A tyrosine on a helix of the ribonuclease P protein component from Fusibacter stands at the middle of the site considered here. Around it lie a proline and a phenylalanine, a partly hydrophobic sheet, and several lysines and arginines.

Target sequence: MTFESLKKPSEFSKVYKRGKSFADKNIVVYYMPNHLNITRIGFSISKKVGNSVVRNRTRRLIRESFRTTFEGFDGYDLIFVARVRSNQADYHEIKRSLKYIFKRINIS

The binder is a nanobody, numbered sequentially along its chain.

Starting design: QVQLQESGGGLVQAGGSLRLSCAASGTDLRFADTGWYRQAPGKERELVASIDMFGDTDYADSVKGRFTISRDNAKNTVYLQMNSLKPEDTAVYYCAVRDMILVAAGNDEDYWGQGTQVTVSS

All structures and outcomes here come from computer prediction, and none is measured. Each design alters the working design, the best one so far, and is compared with it.

## Design 1: M100L

The binder's Met100, in CDR3, lies along the target's Ser44, Ile45 and Ser46, with a backbone hydrogen bond to Ser44. Is the M100L variant a poorer binder than the starting design?

Yes, it is predicted to be poorer. Leucine only grazes the two serines, and the binder's Asp108 loses its salt bridge to the target's Arg55. A shorter, branched side chain probably follows this stretch less well than flexible methionine.

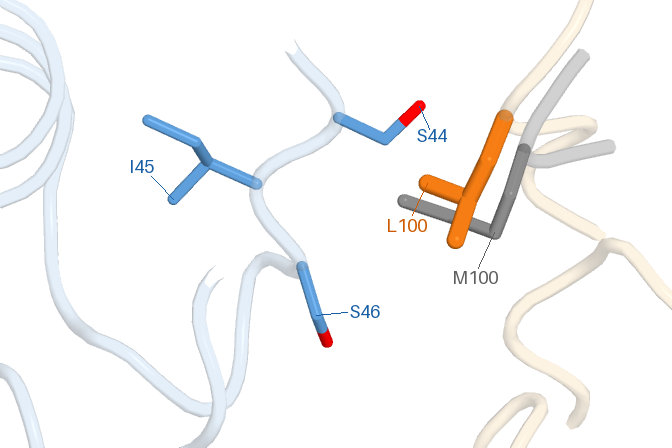
M100L beside the target's Ser44, Ile45 and Ser46, with the old side chain gray, the new one orange and target residues blue. Here and below, any dashes link polar atoms that lie close in one sampled model; the text follows the consensus of the predictions, so the two can differ.

## Design 2: D33T, L102F, A105W

Asp33 in CDR1 hydrogen-bonds to the target's Ser46. In CDR3, Leu102 touches the target's Pro9, and Ala105 touches Pro9 and Phe12. Is the binder worse after D33T, L102F and A105W?

Yes, it is predicted to bind far worse, and no reliable complex emerges. Two new aromatics may crowd Pro9, but no single substitution can be blamed.

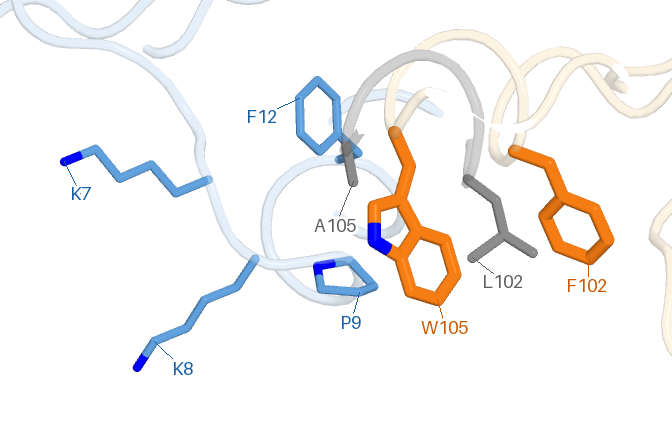
A105W and L102F near the target's Lys7, Lys8, Pro9 and Phe12.

## Design 3: A104V

Ala104 in CDR3 rests against the target's Phe12 and Ser44. Is A104V likely to harm binding?

Yes, the predicted harm is severe, and the binder can no longer be placed with confidence. Valine adds only two methyl groups, which suggests a tight space.

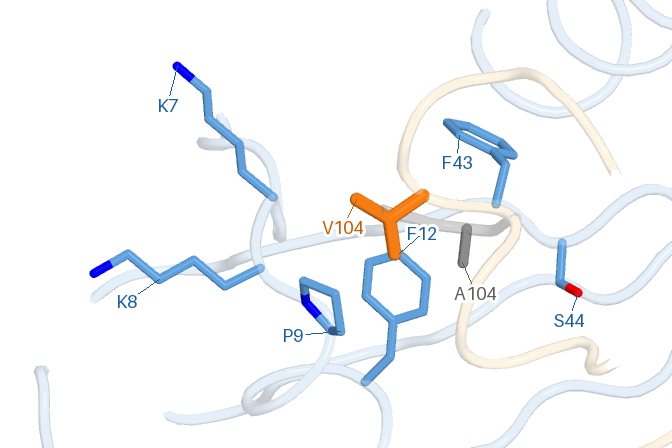
A104V among the target's Phe12, Phe43 and Ser44.

## Design 4: A104W

A104W puts tryptophan in alanine's place against the target's Phe12 and Ser44. Does this variant bind less well than the working design?

Yes, far less well in the prediction, again without a trustworthy bound structure. A space too cramped for valine is unlikely to hold an indole ring.

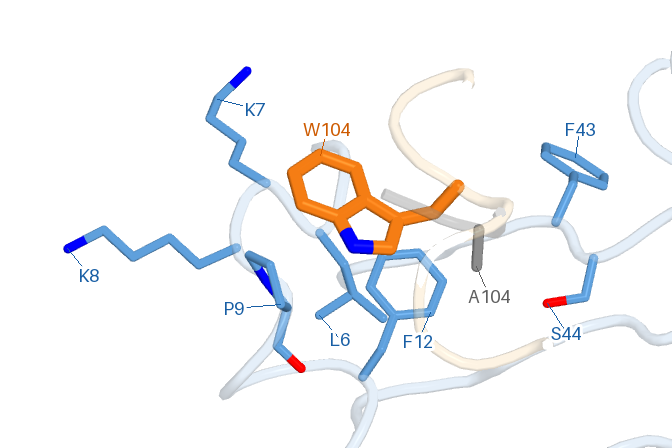
A104W among the target's Pro9, Phe12, Phe43 and Ser44.

## Design 5: I101M

Ile101 in CDR3 nestles against the target helix at Pro9, Ser13 and Tyr16. Is the I101M variant a poorer binder?

Yes, it is predicted to be much poorer, and its placement is uncertain. Both side chains are hydrophobic, so isoleucine's compact, branched shape may be what matters.

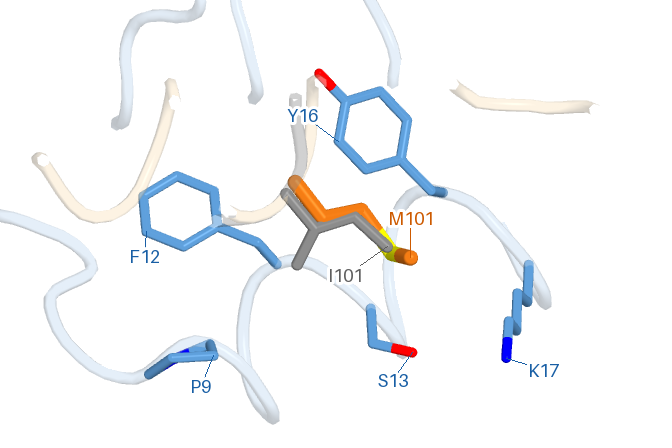
I101M facing the target's Pro9, Ser13 and Tyr16.

## Design 6: A104S

A104S adds a hydroxyl to the alanine lying against the target's Phe12 and Ser44. Is the binder worse for it?

No, it is predicted to bind better. Serine still touches Phe12 and hydrogen-bonds to the target's Tyr16 and the backbone of Phe43. It seems small enough to fit while satisfying nearby polar groups, outweighing the loss of the binder's Asp28 salt bridge and Met100 backbone hydrogen bond. This becomes the working design.

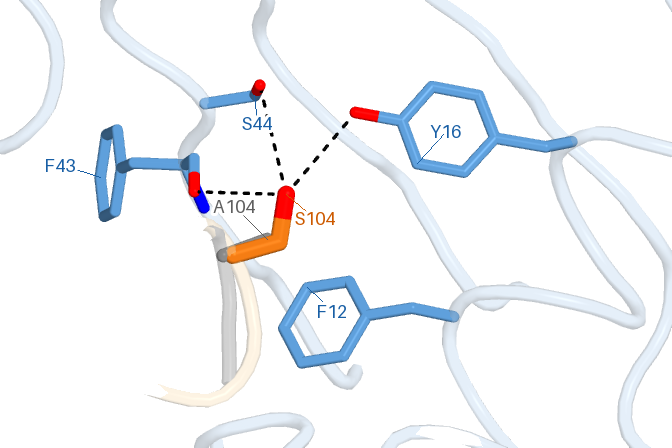
A104S among the target's Phe12, Tyr16, Phe43 and Ser44.

## Design 7: R98E

Arg98 in CDR3 touches the target's Lys47, its positive charge close to both that lysine and Arg55. Is R98E likely to be harmful?

No, it is predicted to help. Glutamate hydrogen-bonds to the target's Ser46 and the backbone of Lys47, while the binder's Asp52 gains a salt bridge to Lys48. Relief of repulsion and the new hydrogen bonds probably both contribute. R98E joins A104S in the working design.

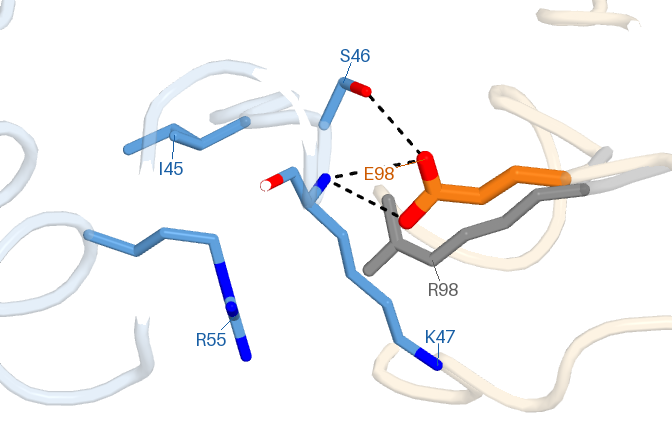
R98E near the target's Ser46, Lys47 and Arg55.

## Design 8: D28T, F54H, E98F

Asp28 in CDR1 skims the target's Lys17, Phe54 in CDR2 covers its Val28, Tyr30 and Val81, and Glu98 bonds to its Ser46 and Lys47. With D28T, F54H and E98F, does the binder hold less well?

Yes, far less well in the prediction, and it sits differently. Thr28 meets the target's Pro9, His54 has no lasting contact, and Phe98 leans on Lys47 and Arg55 without hydrogen bonds. Losing either the hydrophobic cover or the polar anchor could be responsible.

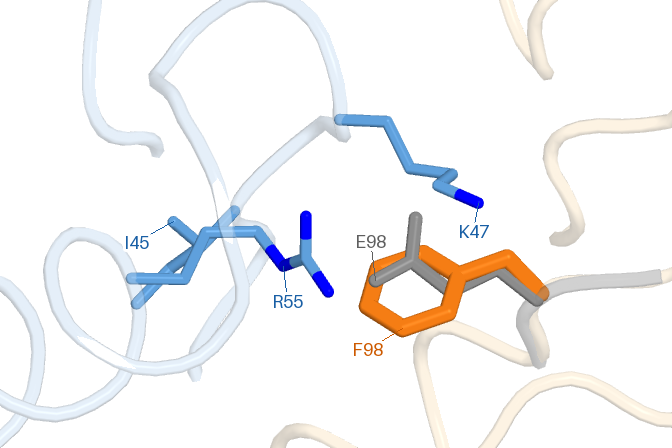
E98F near the target's Ile45, Lys47 and Arg55, with the old binder laid onto the new pose.

## Design 9: R30Y, M53L, F54W

The binder's Arg30, in CDR1, sits near the like-charged Lys17 of the target. In CDR2, Met53 touches the target's Tyr16 and Tyr30, and Phe54 its Val28, Tyr30 and Val81. Do R30Y, M53L and F54W make a poorer binder?

Yes, a poorer one is predicted. The new tyrosine finds no steady partner, Leu53 adds the target's Val81, and Trp54 reaches its Ser21, Phe22, Ala23 and Arg83. Meanwhile the binder's Ile101 and Leu102 leave Pro9, so broader CDR2 contact may come at CDR3's expense.

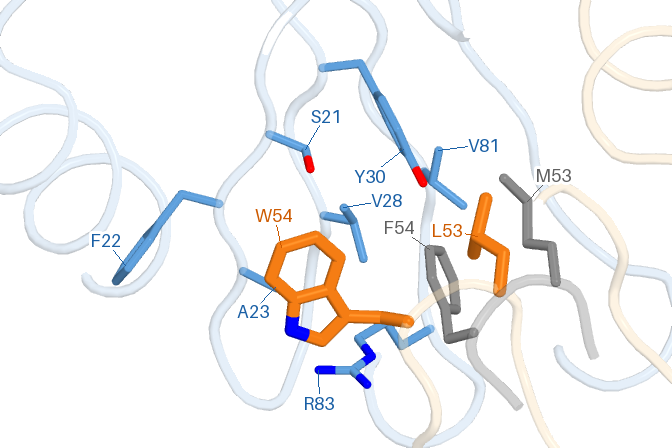
F54W and M53L near the target's Phe22, Val28, Tyr30, Val81 and Arg83.

## Design 10: E98R, A105G, D108E

In CDR3, Glu98 bonds to the target's Ser46 and Lys47, Ala105 touches Pro9 and Phe12, and Asp108 holds Lys47 and forms a salt bridge with Arg55. Is the binder worse after E98R, A105G and D108E?

Yes, it is predicted to bind far worse. Arg98 again faces positive charges, Gly105 only brushes the helix, and Glu108 loses the salt bridge. The arginine is suspect, given design 7, but all three may contribute.

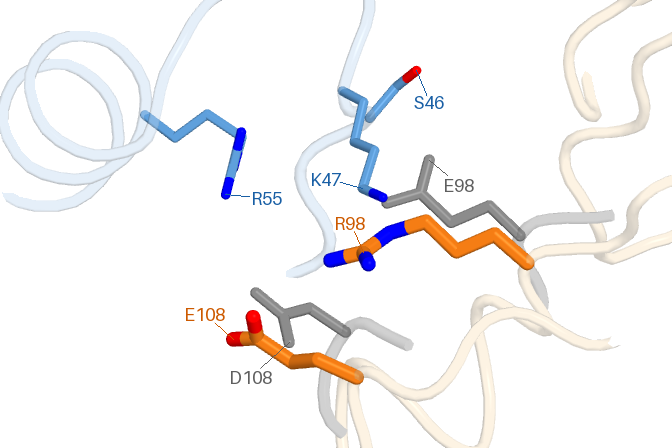
E98R and D108E near the target's Ser46, Lys47 and Arg55.

## Design 11: D52W, D56G, V103I

In CDR2, Asp52 and Asp56 form salt bridges with the target's Lys48 and Arg83, respectively. Val103 in CDR3 grazes its Phe43, Ser44 and Ile45. Are D52W, D56G and V103I likely to be harmful together?

Yes, the predicted loss is large. Trp52 touches the target's Lys48 and Val84, Gly56 loses contact, and Ile103 remains marginal. Removing two acids from beside a basic surface is a plausible cause, as is the binder's Phe54 slipping off the target's Tyr30 and Val81.

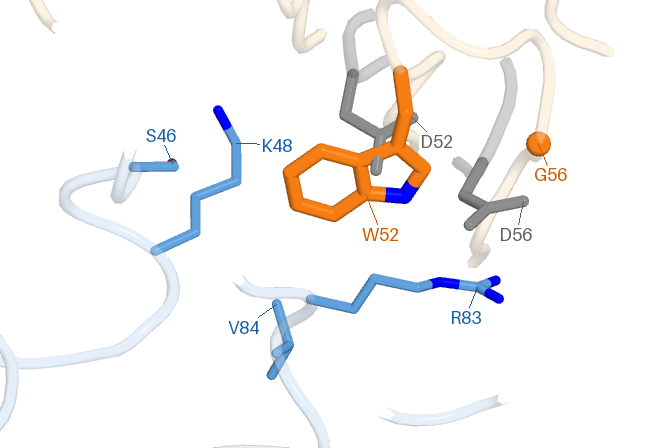
D52W and D56G near the target's Lys48, Arg83 and Val84.

## Design 12: S104V

In the working design, Ser104 touches the target's Phe12 and hydrogen-bonds to Tyr16 and Ser44. Does the S104V variant bind less well?

Yes, it is expected to bind far less well. Valine keeps the Phe12 contact but cannot make those hydrogen bonds, and the binder's Ala105 comes away from Phe12. As in design 3, it also appears too bulky.

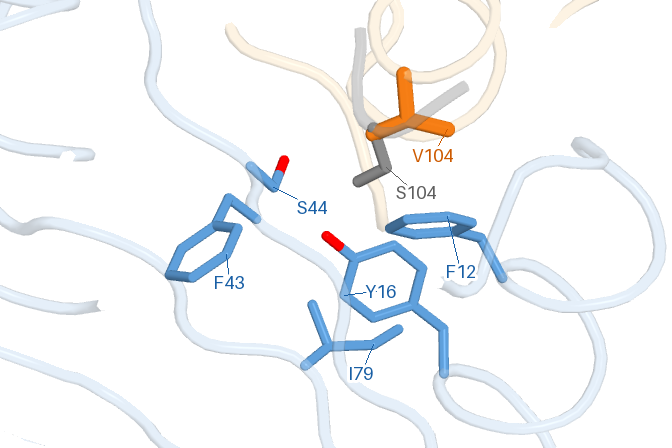
S104V among the target's Phe12, Tyr16, Phe43 and Ser44.

## Design 13: D110N

Asp110 in CDR3 forms a salt bridge with the target's Lys47. Is the D110N variant a poorer binder?

No, it is predicted to be equivalent, and the working design keeps aspartate. Asparagine hardly reaches Lys47, so the bridge seems dispensable, perhaps because the binder's Glu98 and Asp108 already engage that residue.

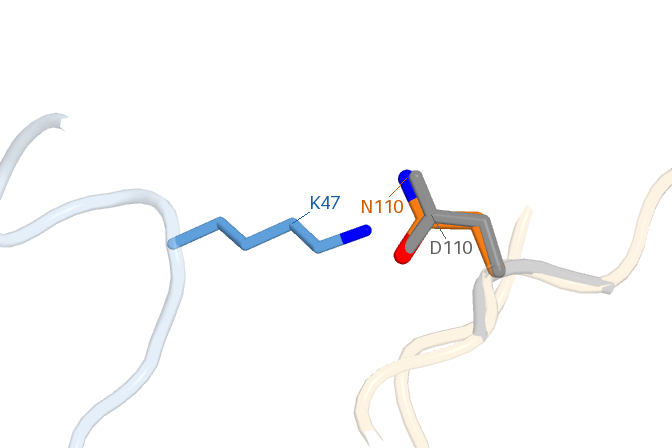
D110N beside the target's Lys47.

## Design 14: M53L, E98N, M100F

Met53 touches the target's Tyr16 and Tyr30, Glu98 bonds to its Ser46 and Lys47, and Met100 lies along its Ser44 and Ser46. Is the binder worse after M53L, E98N and M100F?

Yes, it is predicted to bind far worse. Phe100 gains contact with the target's Tyr16 and Val81, but Leu53 loses Tyr16, Asn98 loses the hydrogen bonds, and the binder's Phe54 leaves the target's Tyr30 and Val81. The new ring may displace its neighbours, though the three effects cannot be separated.

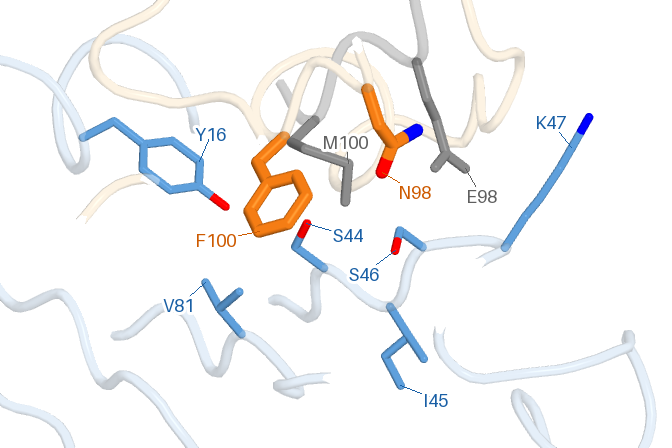
M100F and E98N near the target's Tyr16, Ser44, Ser46, Lys47 and Val81.

## Design 15: F31W, S104V, A105E

Phe31 in CDR1 lies against the target's Tyr16 and Lys17. Ser104 bonds to its Tyr16 and Ser44, and Ala105 touches its Pro9 and Phe12. Are F31W, S104V and A105E likely to harm binding?

Yes, severely, according to the prediction. Trp31 keeps both partners, but Val104 and Glu105 make no stable contact. S104V alone causes a large predicted loss, so little can be concluded about the other two.

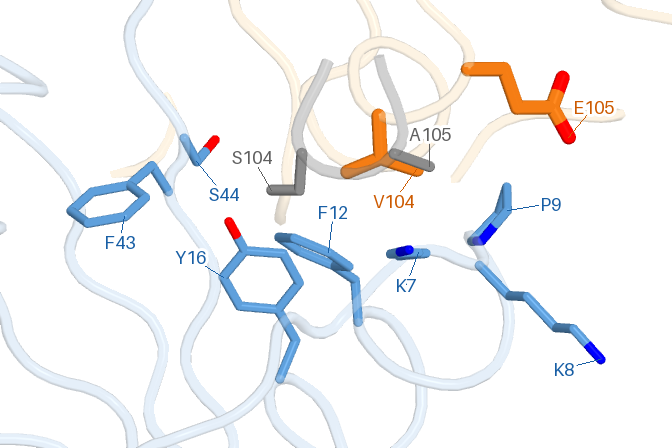
S104V and A105E near the target's Pro9, Phe12, Tyr16 and Ser44.

## Design 16: F31Y

F31Y adds a hydroxyl to the ring resting on the target's Tyr16 and Lys17. Does this variant bind less well?

No, it is predicted to bind about as well, and is not carried forward. Tyrosine keeps the same contacts, and its hydroxyl appears to add nothing.

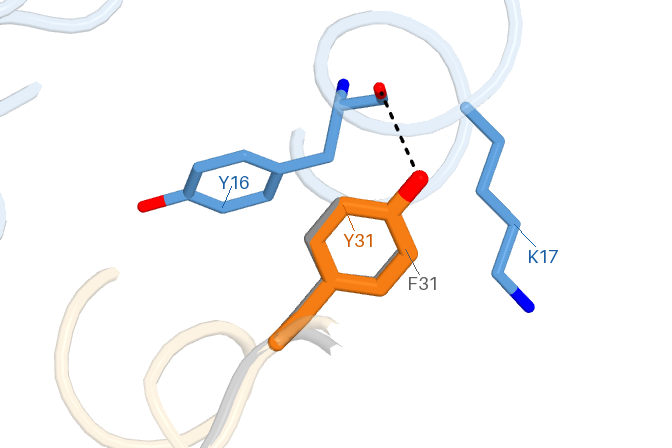
F31Y against the target's Tyr16 and Lys17.

## Design 17: F31I, D33N, D58N

Phe31 touches the target's Tyr16 and Lys17, while Asp33 hydrogen-bonds to its Ser46 and forms a salt bridge with its Lys48. Asp58 in CDR2 has no regular partner. Do F31I, D33N and D58N make a poorer binder?

No, a better one is predicted, and all three enter the working design. Ile31 keeps both contacts, Asn33 keeps the hydrogen bond without the salt bridge, and Asn58 still makes no steady contact. These contacts do not explain the gain, and no one substitution can take the credit.

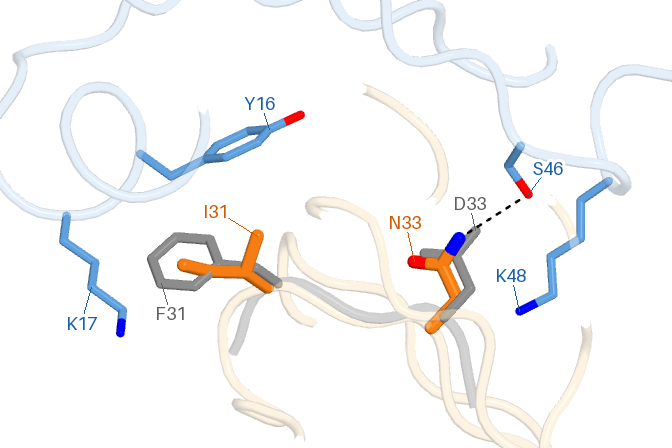
F31I and D33N near the target's Tyr16, Lys17, Ser46 and Lys48.

## Design 18: A105W

Ala105 sits against the target's Pro9 and Phe12. Is the binder worse after A105W alone?

Yes, it is predicted to bind worse. Tryptophan keeps both partners, touches the target's Lys8 and hydrogen-bonds to the backbone of Lys7, but the binder's Leu102 loses Pro9. The large ring may gain its contacts by pushing the loop out of position.

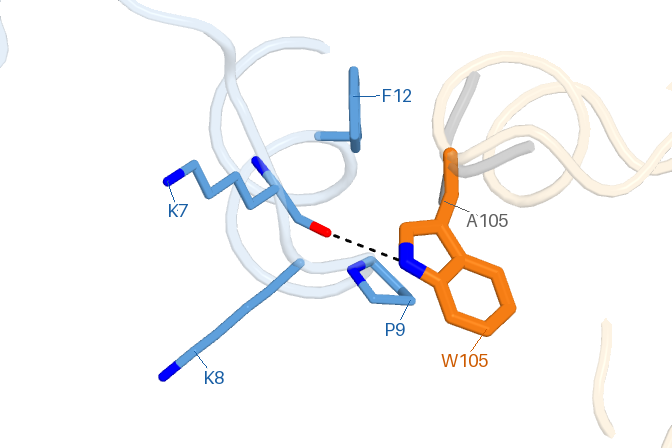
A105W beside the target's Lys7, Lys8, Pro9 and Phe12.

## Design 19: I101H

Ile101 rests on the target's Pro9, Ser13 and Tyr16. Is I101H likely to be harmful?

Yes, the predicted harm is large, and the binder settles in a different position. Histidine touches the target's Phe12 and Tyr16 and hydrogen-bonds to Tyr16 and Ser44, but abandons Pro9 and Ser13. As with methionine, the likely problem is losing isoleucine's fit against the helix.

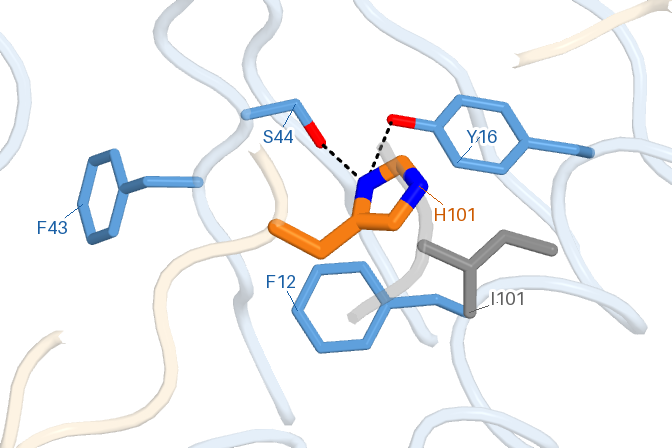
I101H near the target's Phe12, Tyr16, Phe43 and Ser44, with the old binder laid onto the new pose.

## What the target wants

The best overall is design 17, carrying F31I, D33N, D58N, R98E and A104S. It is predicted to bind far better than the start, with a confidently modelled interface.

Final design: QVQLQESGGGLVQAGGSLRLSCAASGTDLRIANTGWYRQAPGKERELVASIDMFGDTNYADSVKGRFTISRDNAKNTVYLQMNSLKPEDTAVYYCAVEDMILVSAGNDEDYWGQGTQVTVSS

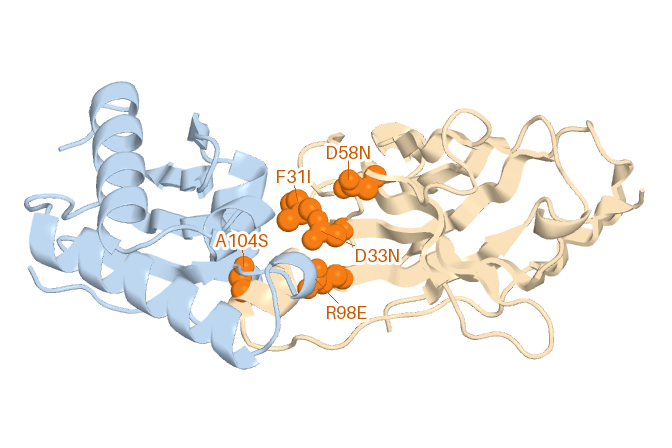
The whole final complex, with the target pale blue, the binder pale orange and the side chains that differ from the start as orange spheres.

The predictions favor a closely fitted CDR3. Against the target's Pro9, Phe12, Ser13 and Tyr16, they prefer isoleucine at binder position 101, a small hydrogen-bonding serine at 104 and alanine at 105. Methionine suits position 100, along the target's Ser44 and Ser46.

Near the target's Lys47 and Arg55, they favor glutamate over arginine at 98. Asp108 and Asp56 supply salt bridges to the target's Arg55 and Arg83, though neither is tested alone, while the charge at 110 appears optional. The best design also keeps hydrophobic Met53 and Phe54 over the target's sheet and a hydrogen bond from position 33 to Ser46. Position 31 accepts several aromatic or aliphatic side chains.

The predictions argue against bulk at 104 and 105, positive charge at 98, and trading Ile101 for a flexible or polar residue. Extra contacts from large rings tend not to pay when they unseat the side chains around them.